# Mutating an antibody against a bacterial DUF3293 protein

A phenylalanine on a short helix marked the centre of this binding site on a bacterial DUF3293 domain-containing protein, with a tryptophan from each chain of an antibody Fv resting against it. All structures and changes in binding described here came from computation, not experiment.

Target sequence: MPGKVDHGGRASPSVDEWRRWHHETVSDTDPLFAVYEGALVTAQDPANGEWVDPSFECLARTDVAAVLTAYNPGSERRSWAQNEAANAQLRDVLQAAYTDVWQADGFSPDGTWREPGWLVWGMPVDVAVAIAADFRQIAIYYYDTHGVRSVVACSPGDASTA

Starting antibody: VH: QVQLQQSGAELARPGASVKLSCKATGYIDTKSLAQWVKQRPGQGMEWIGAIVPENGNTRYTQKFKGKATLTADKSSSTAFMQLRSLASEDSAVYYCARRDRADKKQSKDYWGQGTTLTVSS VL: QAVVTQESALTTSPGETVTLTCRSSTGAVLKGHSANWVQEKPDHLFTGLIGGTSKRAPGVPARFSGSLIGDKAALTITGAQTEDEAIYFCALRLQSHWVFGGGTKLTVL

This is the structural model for those sequences.
């Protein structure tokens, strides 16, 4: 799990262990995918300020959505200011190509992790993965037209500088 | 004014199936979700799932996958829930609810009156 | 399995301010849990009051407000009326599903 979680005696991996492990490969059999699968995601509709469940919005819209963040590249903790600056750069990249970009918030159910990010309507998954990899992210959330959420790994070697 | 009219009380035997309905009178956007909730005395309320009448897309709580099937007829503004393999724990009041999205600044929720299902041997 | 907990019953008087709370077994209730508050009056009359933690539905009296207080979602009735006597349910979005609390019976004497 990224960050610290009380698992009744199960230790969270160190930042260095987590970084080394993800540098080599990431797959859907990776134990860290279970951590990402447990996270909650909401997004804010800019038209009315309402925070919504992307799963239900995809159902209503018959559309796909990608959720990306620039927080903590390489799963390395950074200052708030560094993370906000990176996230603003990500927003600018997304808005250059897509008009329907919503503020999003990702967090663990137990409150140990929170990462602001962006929801992008209609973005193909391969495009979303490529952009996230440029920001040194190891995975994204992706929603299909039935609102089914997946944690999608970025390719090995996508650790090139964003 | 939108009102949701649910079908009448149902009495069923174990192992049977039942199909409950929820008809909207008045205008409601067919892209608005039709949601279903189960209420049992002492068990609280449980969200079953939702359907978008416009396109038929569905989402279910894991517990209800295989138990409930949601469908809709957008021409009659009616949503349906079929419950299969009925057992005593399926005895409950079932509600439908819909969110009107015509006012994008504020959404209004409408609830049906509930349908009582009794499963008896 | 996540559990959402509400007070089972509260009593207030006309004109008083009362606050109902909604707690999650998974930890603090955050804005992303999108708390919804629904009022049930006799004869199974359900009215959605609050969505998205704090957004009052159209036509809902201004005395109803939603917020986060500490680790909980909260519904505050400022200047309770006798017609506010009802059961109040909260629902939180947890793991892409809604989880309801057990409901709070509010008595207005």
């Amino acid at each position: 799990m990224p960050g610290k979680v009380d698992h009744g005696g199960r230790a969270s991996p160190s930042v260095d262990e987590w970084r080394r492990w993800h540098h080599e490969t990431v797959s859907d059999t990776d134990p860290l995918f279970a951590v990402y699968e447990g996270a909650l995601v909401t997004a804010q509709d800019p038209a009315n300020g309402e925070w919504v469940d992307p799963s239900f919005e995809c159902l209503a819209r018959t559309d796909v959505a990608a959720v990306l963040t620039a927080y903590n590249p390489g799963s390395e903790r950074r200052s708030w200011a560094q993370n906000e600056a990176a996230n603003a750069q990500l927003r600018d990249v997304l808005q250059a190509a897509y008009t329907d970009v919503w503020q999003a918030d990702g967090f663990s159910p137990d409150g140990t992790w929170r990462e602001p990010g962006w929801l992008v309507w209609g973005m193909p998954v391969d495009v979303a993965v490529a952009i996230a990899a440029d920001f040194r992210q190891i995975a994204i959330y992706y929603y299909d037209t039935h609102g089914v959420r997946s944690v999608v790994a970025c390719s090995p070697g996508d650790a090139s500088t964003a | 004014q939108v009102q949701l009219q649910q079908s009448g009380a149902e009495l069923a035997r174990p192992g049977a199936s039942v199909k409950l309905s929820c008809k909207a009178t008045g205008y409601i956007d067919t892209k608005s979700l039709a949601q279903w909730v189960k209420q049992r005395p002492g068990q609280g309320m449980e969200w079953i799932g939702a359907i978008v009448p416009e396109n038929g897309n569905t989402r279910y709580t894991q517990k209800f996958k295989g138990k409930a099937t949601l469908t809709a007829d957008k021409s009659s503004s009616t949503a349906f829930m079929q419950l299969r393999s009925l057992a005593s724990e399926d005895s409950a009041v079932y509600y439908c609810a819909r969110r009107d999205r015509a006012d994008k600044k504020q959404s209004k929720d409408y609830w049906g009156q509930g349908t009582t299902l009794t499963v008896s041997s | 399995q996540a559990v959402v907990t509400q007070e089972s019953a509260l009593t207030t008087s006309p004109g008083e301010t009362v606050t109902l709370t909604c707690r999650s077994s998974t930890g603090a209730v955050l804005k992303g849990h999108s708390a919804n508050w629904v009022q049930e009056k006799p004869d199974h009359l359900f009215t959605g009051l609050i969505g998205g933690t704090s957004k009052r539905a159209p036509g809902v009296p201004a005395r109803f407000s939603g917020s986060l207080i500490g680790d909980k979602a909260a519904l505050t009735i400022t200047g309770a009326q006798t017609e506010d006597e009802a059961i109040y349910f909260c629902a939180l979005r947890l793991q892409s599903h809604w989880v309801f609390g057990g409901g709070t019976k509010l008595t207005v004497l």

Numbering is sequential along each chain, and antibody residues are labelled heavy or light. That phenylalanine, target F56, lay among heavy L33, heavy W47 and light W98. Heavy CDR2 covered target L59 and A60, while light CDR1 stretched across target L40, W51, F107 and P109. Heavy R101 formed a salt bridge with target E57, and light R93 with target D53. This design was the first lead.

Mutant 1. With heavy K104→R and light S34→G, the predicted interaction suffered. The backbone of heavy K104 had hydrogen-bonded to target N48, and light S34 had grazed target W51. The mutant could not be placed reliably, so its contacts offered no explanation.

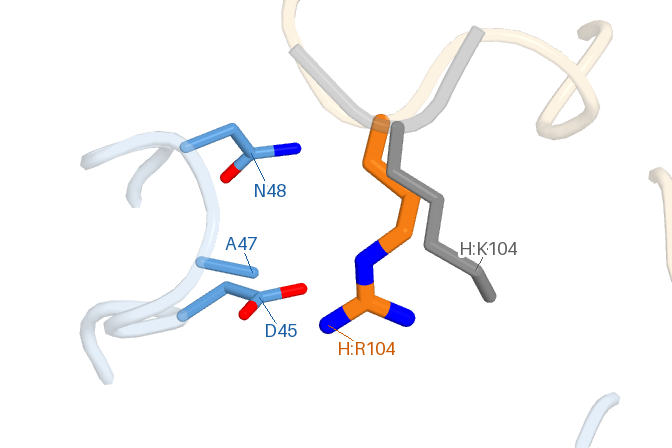
Heavy K104→R laid onto the earlier pose, with the old side chain gray, the new one orange, and target D45, A47 and N48 blue. The close-ups each come from a single predicted structure, whose polar contacts are dashed; the discussion ignores those that don't recur across predictions.

Mutant 2. What heavy K104→R, light Q95→N and light S96→G did to predicted binding was weaken it. Light Q95 had brushed target E37, G38 and L40, and light S96 had skirted target D53, S55 and F56. No dependable structure emerged. Heavy K104→R was common to both losses but was never tested alone.

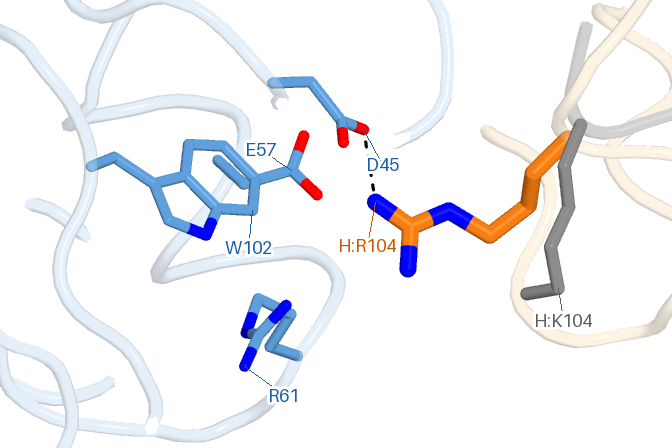
Heavy K104→R with target D45, E57, R61 and W102.

Mutant 3. Heavy T58→D, light T26→I and light G32→N were evaluated together, and the prediction was unfavorable. Light T26 had rested on target P109, while heavy T58 lay at the edge of target L59 and light G32 near target T42 and F107. The new binding geometry was too uncertain to interpret.

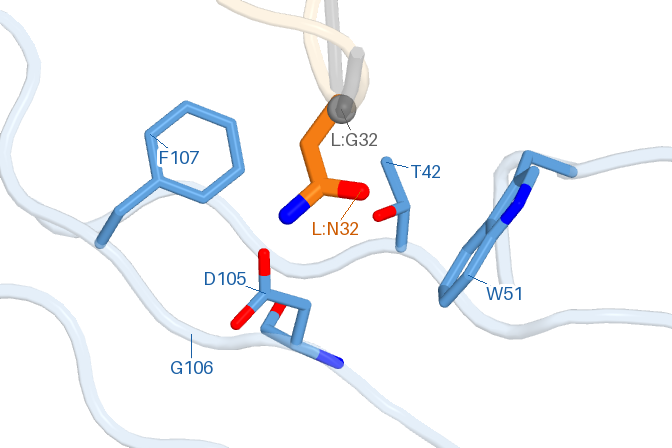
Light G32→N laid onto the earlier pose, with target T42, W51 and F107.

Mutant 4. For heavy L33→F, heavy V52→I and light S96→G, computed binding was lower. Heavy L33 had fitted against target F56, and heavy V52 against target L59 and A60. Enlarging both may have crowded the helix, though no trustworthy pose was available to confirm this.

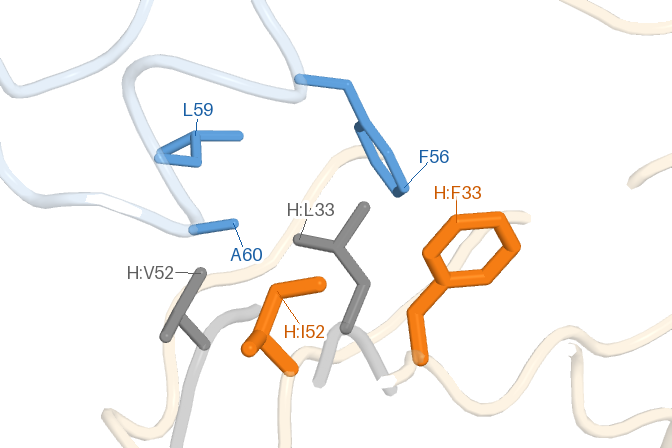
Heavy V52→I and L33→F with target F56, L59 and A60.

Mutant 5. With heavy N55→H, light T26→N and light L30→D introduced, predicted affinity fell. Heavy N55 had hydrogen-bonded to target T62 and the L59 backbone, and light L30 had leaned on target F107. A carboxylate is a poor partner for an aromatic face, but the complex was unresolved and the cause stayed open.

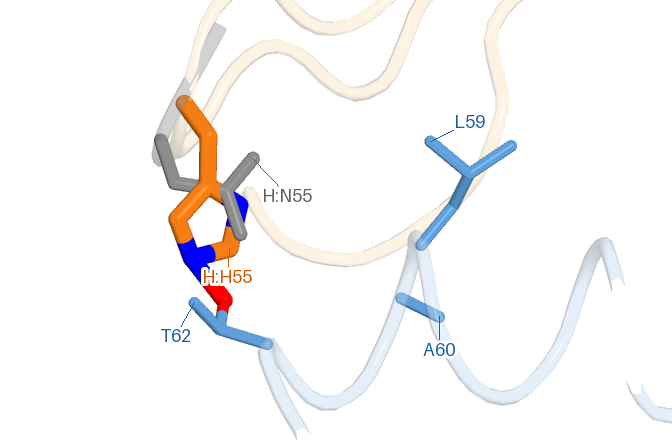
Heavy N55→H with target L59, A60 and T62.

Mutant 6. With light L30→V and Q95→N, the modelled interaction benefited. The valine kept target F107 and added target H7 and G111, while the shorter amide turned a glancing contact into a hydrogen bond with the target E37 backbone. Elsewhere, light K31 gained a salt bridge to target D105, and heavy S107 a hydrogen bond to target E50. Shorter side chains perhaps let the loops settle closer, though neither mutation was isolated. Both entered the current lead.

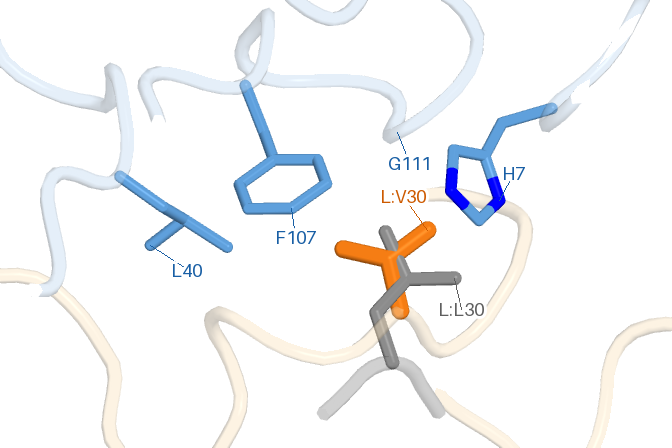
Light L30→V with target H7, L40, F107 and G111.

Mutant 7. Heavy L33→R, light G32→S and light S34→D weakened predicted binding greatly. The two light positions had only skimmed the target's strands, whereas heavy L33 had helped enclose target F56. Burying a charge beside that ring would plausibly be costly, although no reliable model showed where the arginine went.

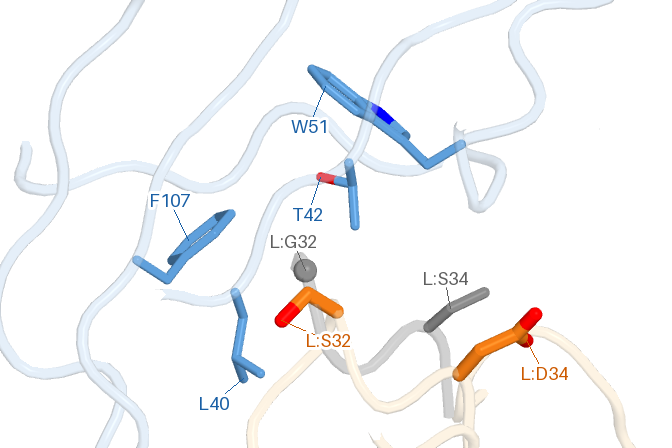
Light G32→S and S34→D with target L40, T42, W51 and F107.

Mutant 8. Light S96→G was evaluated alone, and the prediction was strongly favorable. The serine had merely brushed target F56, but the glycine's backbone hydrogen-bonded to target D53, suggesting that removing the side chain let the loop approach or bend more freely. Light R93 exchanged its bonds to target V41 and D53 for one to target T42. Heavy R99 gained a salt bridge to target E50 and heavy N57 a hydrogen bond to target T62, while heavy R59 left target F56. In mutants 2 and 4, companion mutations or the older background had apparently masked this benefit. The glycine joined the current lead.

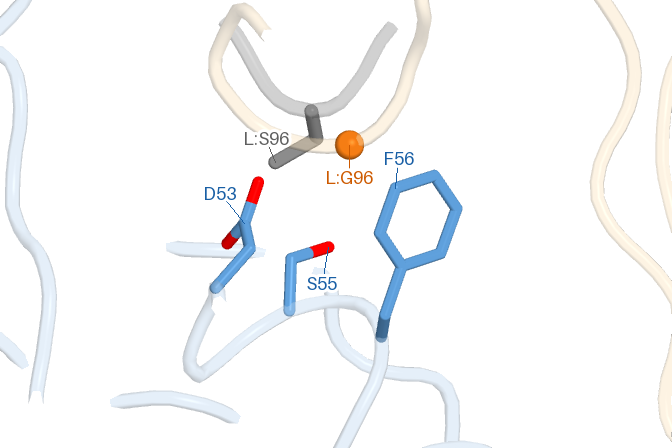
Light S96→G with target D53, S55 and F56.

Mutant 9. For light T26→S and H97→Q, computed binding was much lower. Light residue 26 still grazed target P109 and D110, and light residue 97 lost only a faint touch on target F56. Farther away, heavy N57 lost target T62, light V30 lost target G111, and light N95 lost a bond to the target A39 backbone. The local contacts did not explain so large a drop.

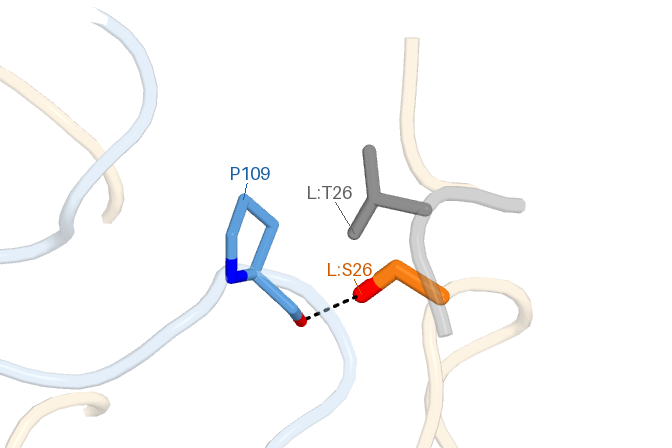
Light T26→S with target P109.

Mutant 10. With heavy K105→S, heavy Q106→L and light A57→V introduced, predicted affinity fell. None of the original residues had made steady contact. Both new heavy residues just reached target E50, but heavy R99 lost its salt bridge there and light R93 its bond to target T42, which looked like a poor trade.

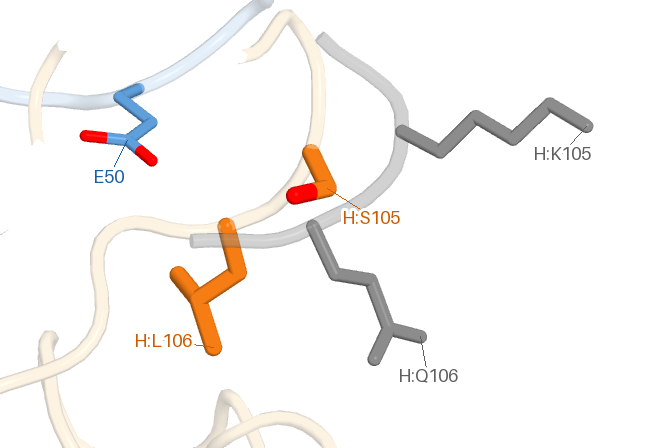
Heavy K105→S and Q106→L with target E50.

Mutant 11. With light A28→S, R93→E and G96→N, the modelled interaction suffered badly. Light residue 28 lost its backbone pairing with target D110. The glutamate gave up the bond to target T42 and placed a negative charge against target D53, probably causing repulsion. The asparagine bonded to target S55 instead of D53. Any of these could have contributed.

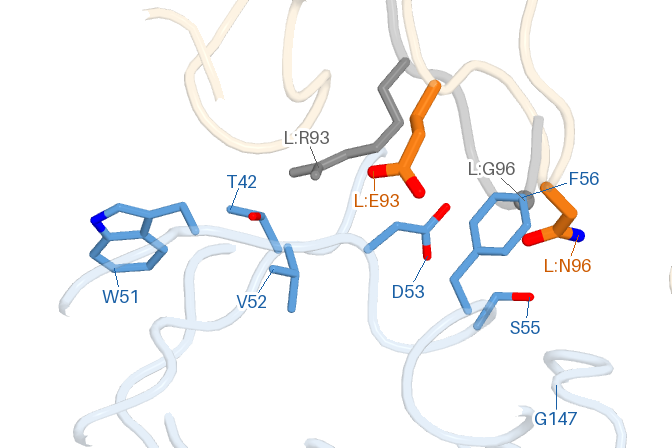
Light R93→E and G96→N with target T42, D53, S55 and F56.

Mutant 12. What light G96→R did to predicted binding was weaken it sharply. Glycine had brought its backbone up to target D53, whereas arginine left no credible pose. As a lone mutation, it supported the inference that this turn needed glycine's small size or flexibility, even with an acidic partner nearby.

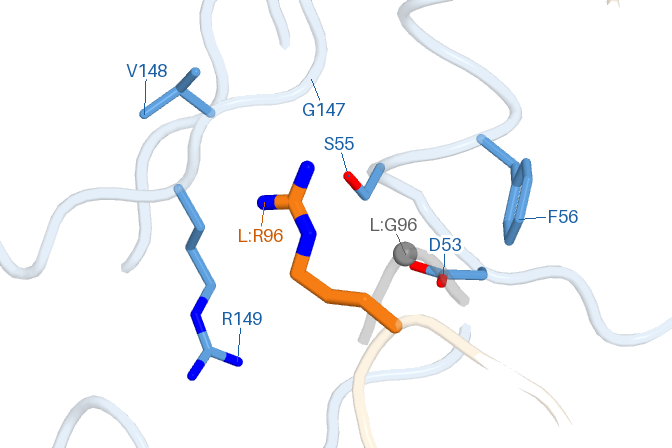
Light G96→R with target D53, S55, F56 and R149.

Mutant 13. Heavy T58→L, light G32→N and light G96→L were evaluated, and the prediction was strongly unfavorable. The antibody adopted a different pose. Light N32 met target R61, D100 and W121, and light L96 lay against target D45, E50, V52, E57 and W102, without the bond to D53. These new contacts evidently did not make up for the original fit.

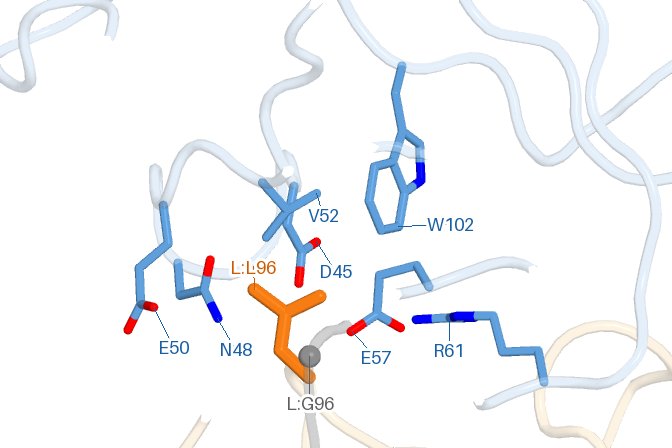
Light G96→L, with the old antibody laid onto the new pose, among target D45, E50, V52, E57 and W102.

Mutant 14. For heavy D103→K, light L94→Y and light H97→Y, computed binding was higher. Heavy residue 103 still had no steady contact, and the tyrosines, like their predecessors, only skimmed target L40, D53 and F56. Heavy R59 regained its packing against target F56. Replacing an acid with a base may have suited this acidic site, but direct contacts explained little. All three mutations entered the current lead.

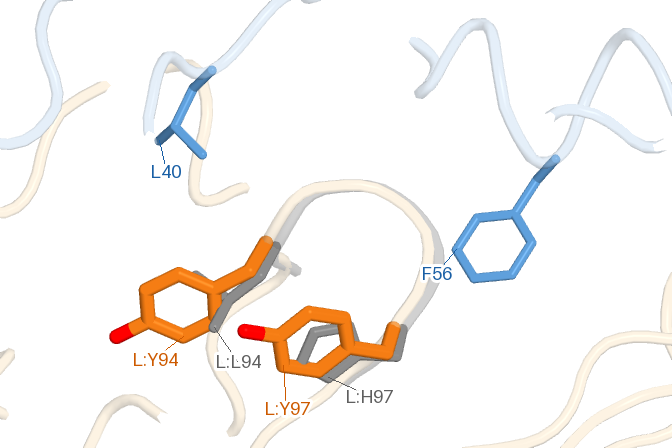
Light L94→Y and H97→Y with target L40 and F56.

Mutant 15. With light G27→Y introduced, predicted affinity fell. The glycine had hardly touched target D110, and the new ring settled against target P109. However, neighbouring light A28 lost its backbone pairing with target D110, and heavy R59 lost hydrogen bonds to target S55 and H146. The added packing seemed to come at the expense of loop alignment.

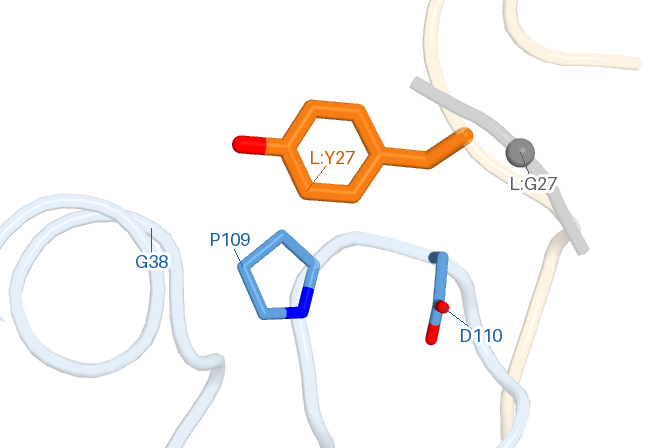
Light G27→Y with target G38, P109 and D110.

Mutant 16. With heavy N55→I and light G96→H, the modelled interaction suffered severely. Isoleucine touched target T62 but could not replace the amide's hydrogen bonds to that residue and the target L59 and A60 backbone. Histidine bonded to target S55 in place of D53, as asparagine had in mutant 11. The two effects could not be separated.

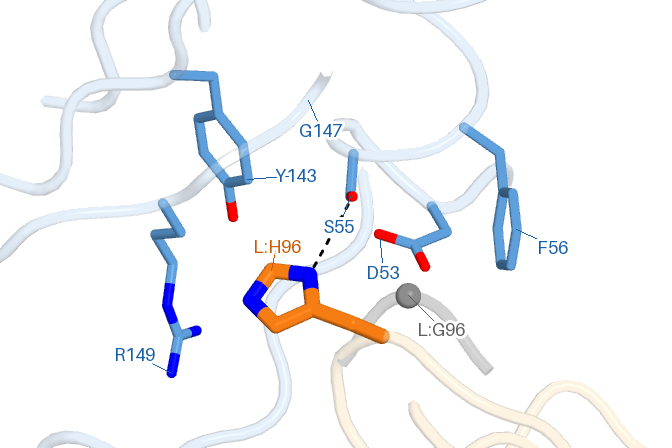
Light G96→H with target D53, S55, F56 and R149.

Mutant 17. Heavy R99→N and light H33→W weakened predicted binding. Tryptophan rested on target L40 as histidine had, but the short, neutral asparagine lost the salt bridge to target E50. Heavy S107 also lost target E50, heavy R101 lost target D45, and heavy K31 came close to the like-charged target R61. Disrupted charge pairing was a plausible cause.

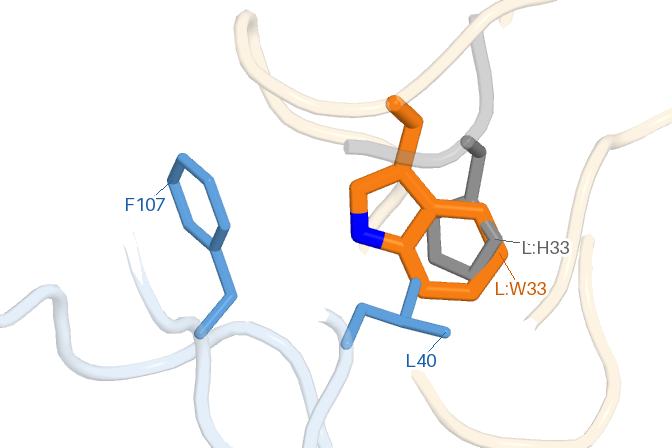
Light H33→W with target L40 and F107.

The best design overall was mutant 14, predicted to bind far better than the start. It carried heavy D103→K and light L30→V, L94→Y, Q95→N, S96→G and H97→Y.

Final antibody: VH: QVQLQQSGAELARPGASVKLSCKATGYIDTKSLAQWVKQRPGQGMEWIGAIVPENGNTRYTQKFKGKATLTADKSSSTAFMQLRSLASEDSAVYYCARRDRAKKKQSKDYWGQGTTLTVSS VL: QAVVTQESALTTSPGETVTLTCRSSTGAVVKGHSANWVQEKPDHLFTGLIGGTSKRAPGVPARFSGSLIGDKAALTITGAQTEDEAIYFCALRYNGYWVFGGGTKLTVL

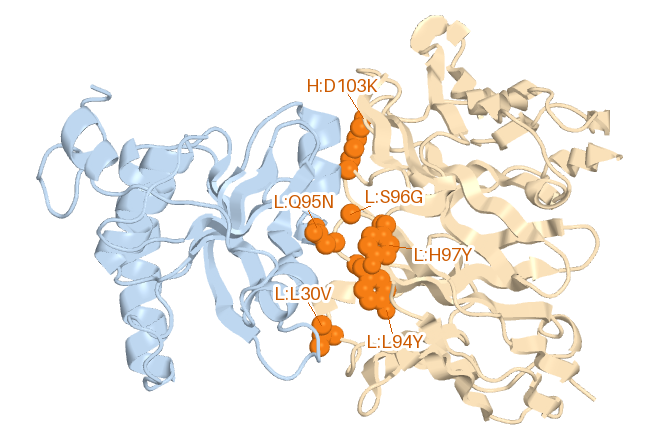
The final complex, with the target pale blue, the antibody pale orange and the side chains that differ from the start as orange spheres.

The predictions favored a hydrophobic enclosure for target F56, built from heavy L33, heavy W47 and light W98, with compact nonpolar side chains at heavy 52 for target L59 and A60 and at light 30 for target F107. Around this core they favored hydrogen-bonding amides at heavy 55 and 57, arginine at light 93, and positive charges facing the acids: heavy R99 for target E50, heavy R101 for target D45 and E57, and light K31 for target D105.

The clearest preference was for glycine at light 96, whose backbone met target D53. Glycine also outperformed tyrosine at light 27, beside the backbone pairing with target D110. Bulk at these two positions was the best-supported thing to avoid. Combined mutations argued more tentatively against charge or extra size at heavy 33, acids at light 30 or 93, and removing the amide of heavy N55 or the charge of heavy R99.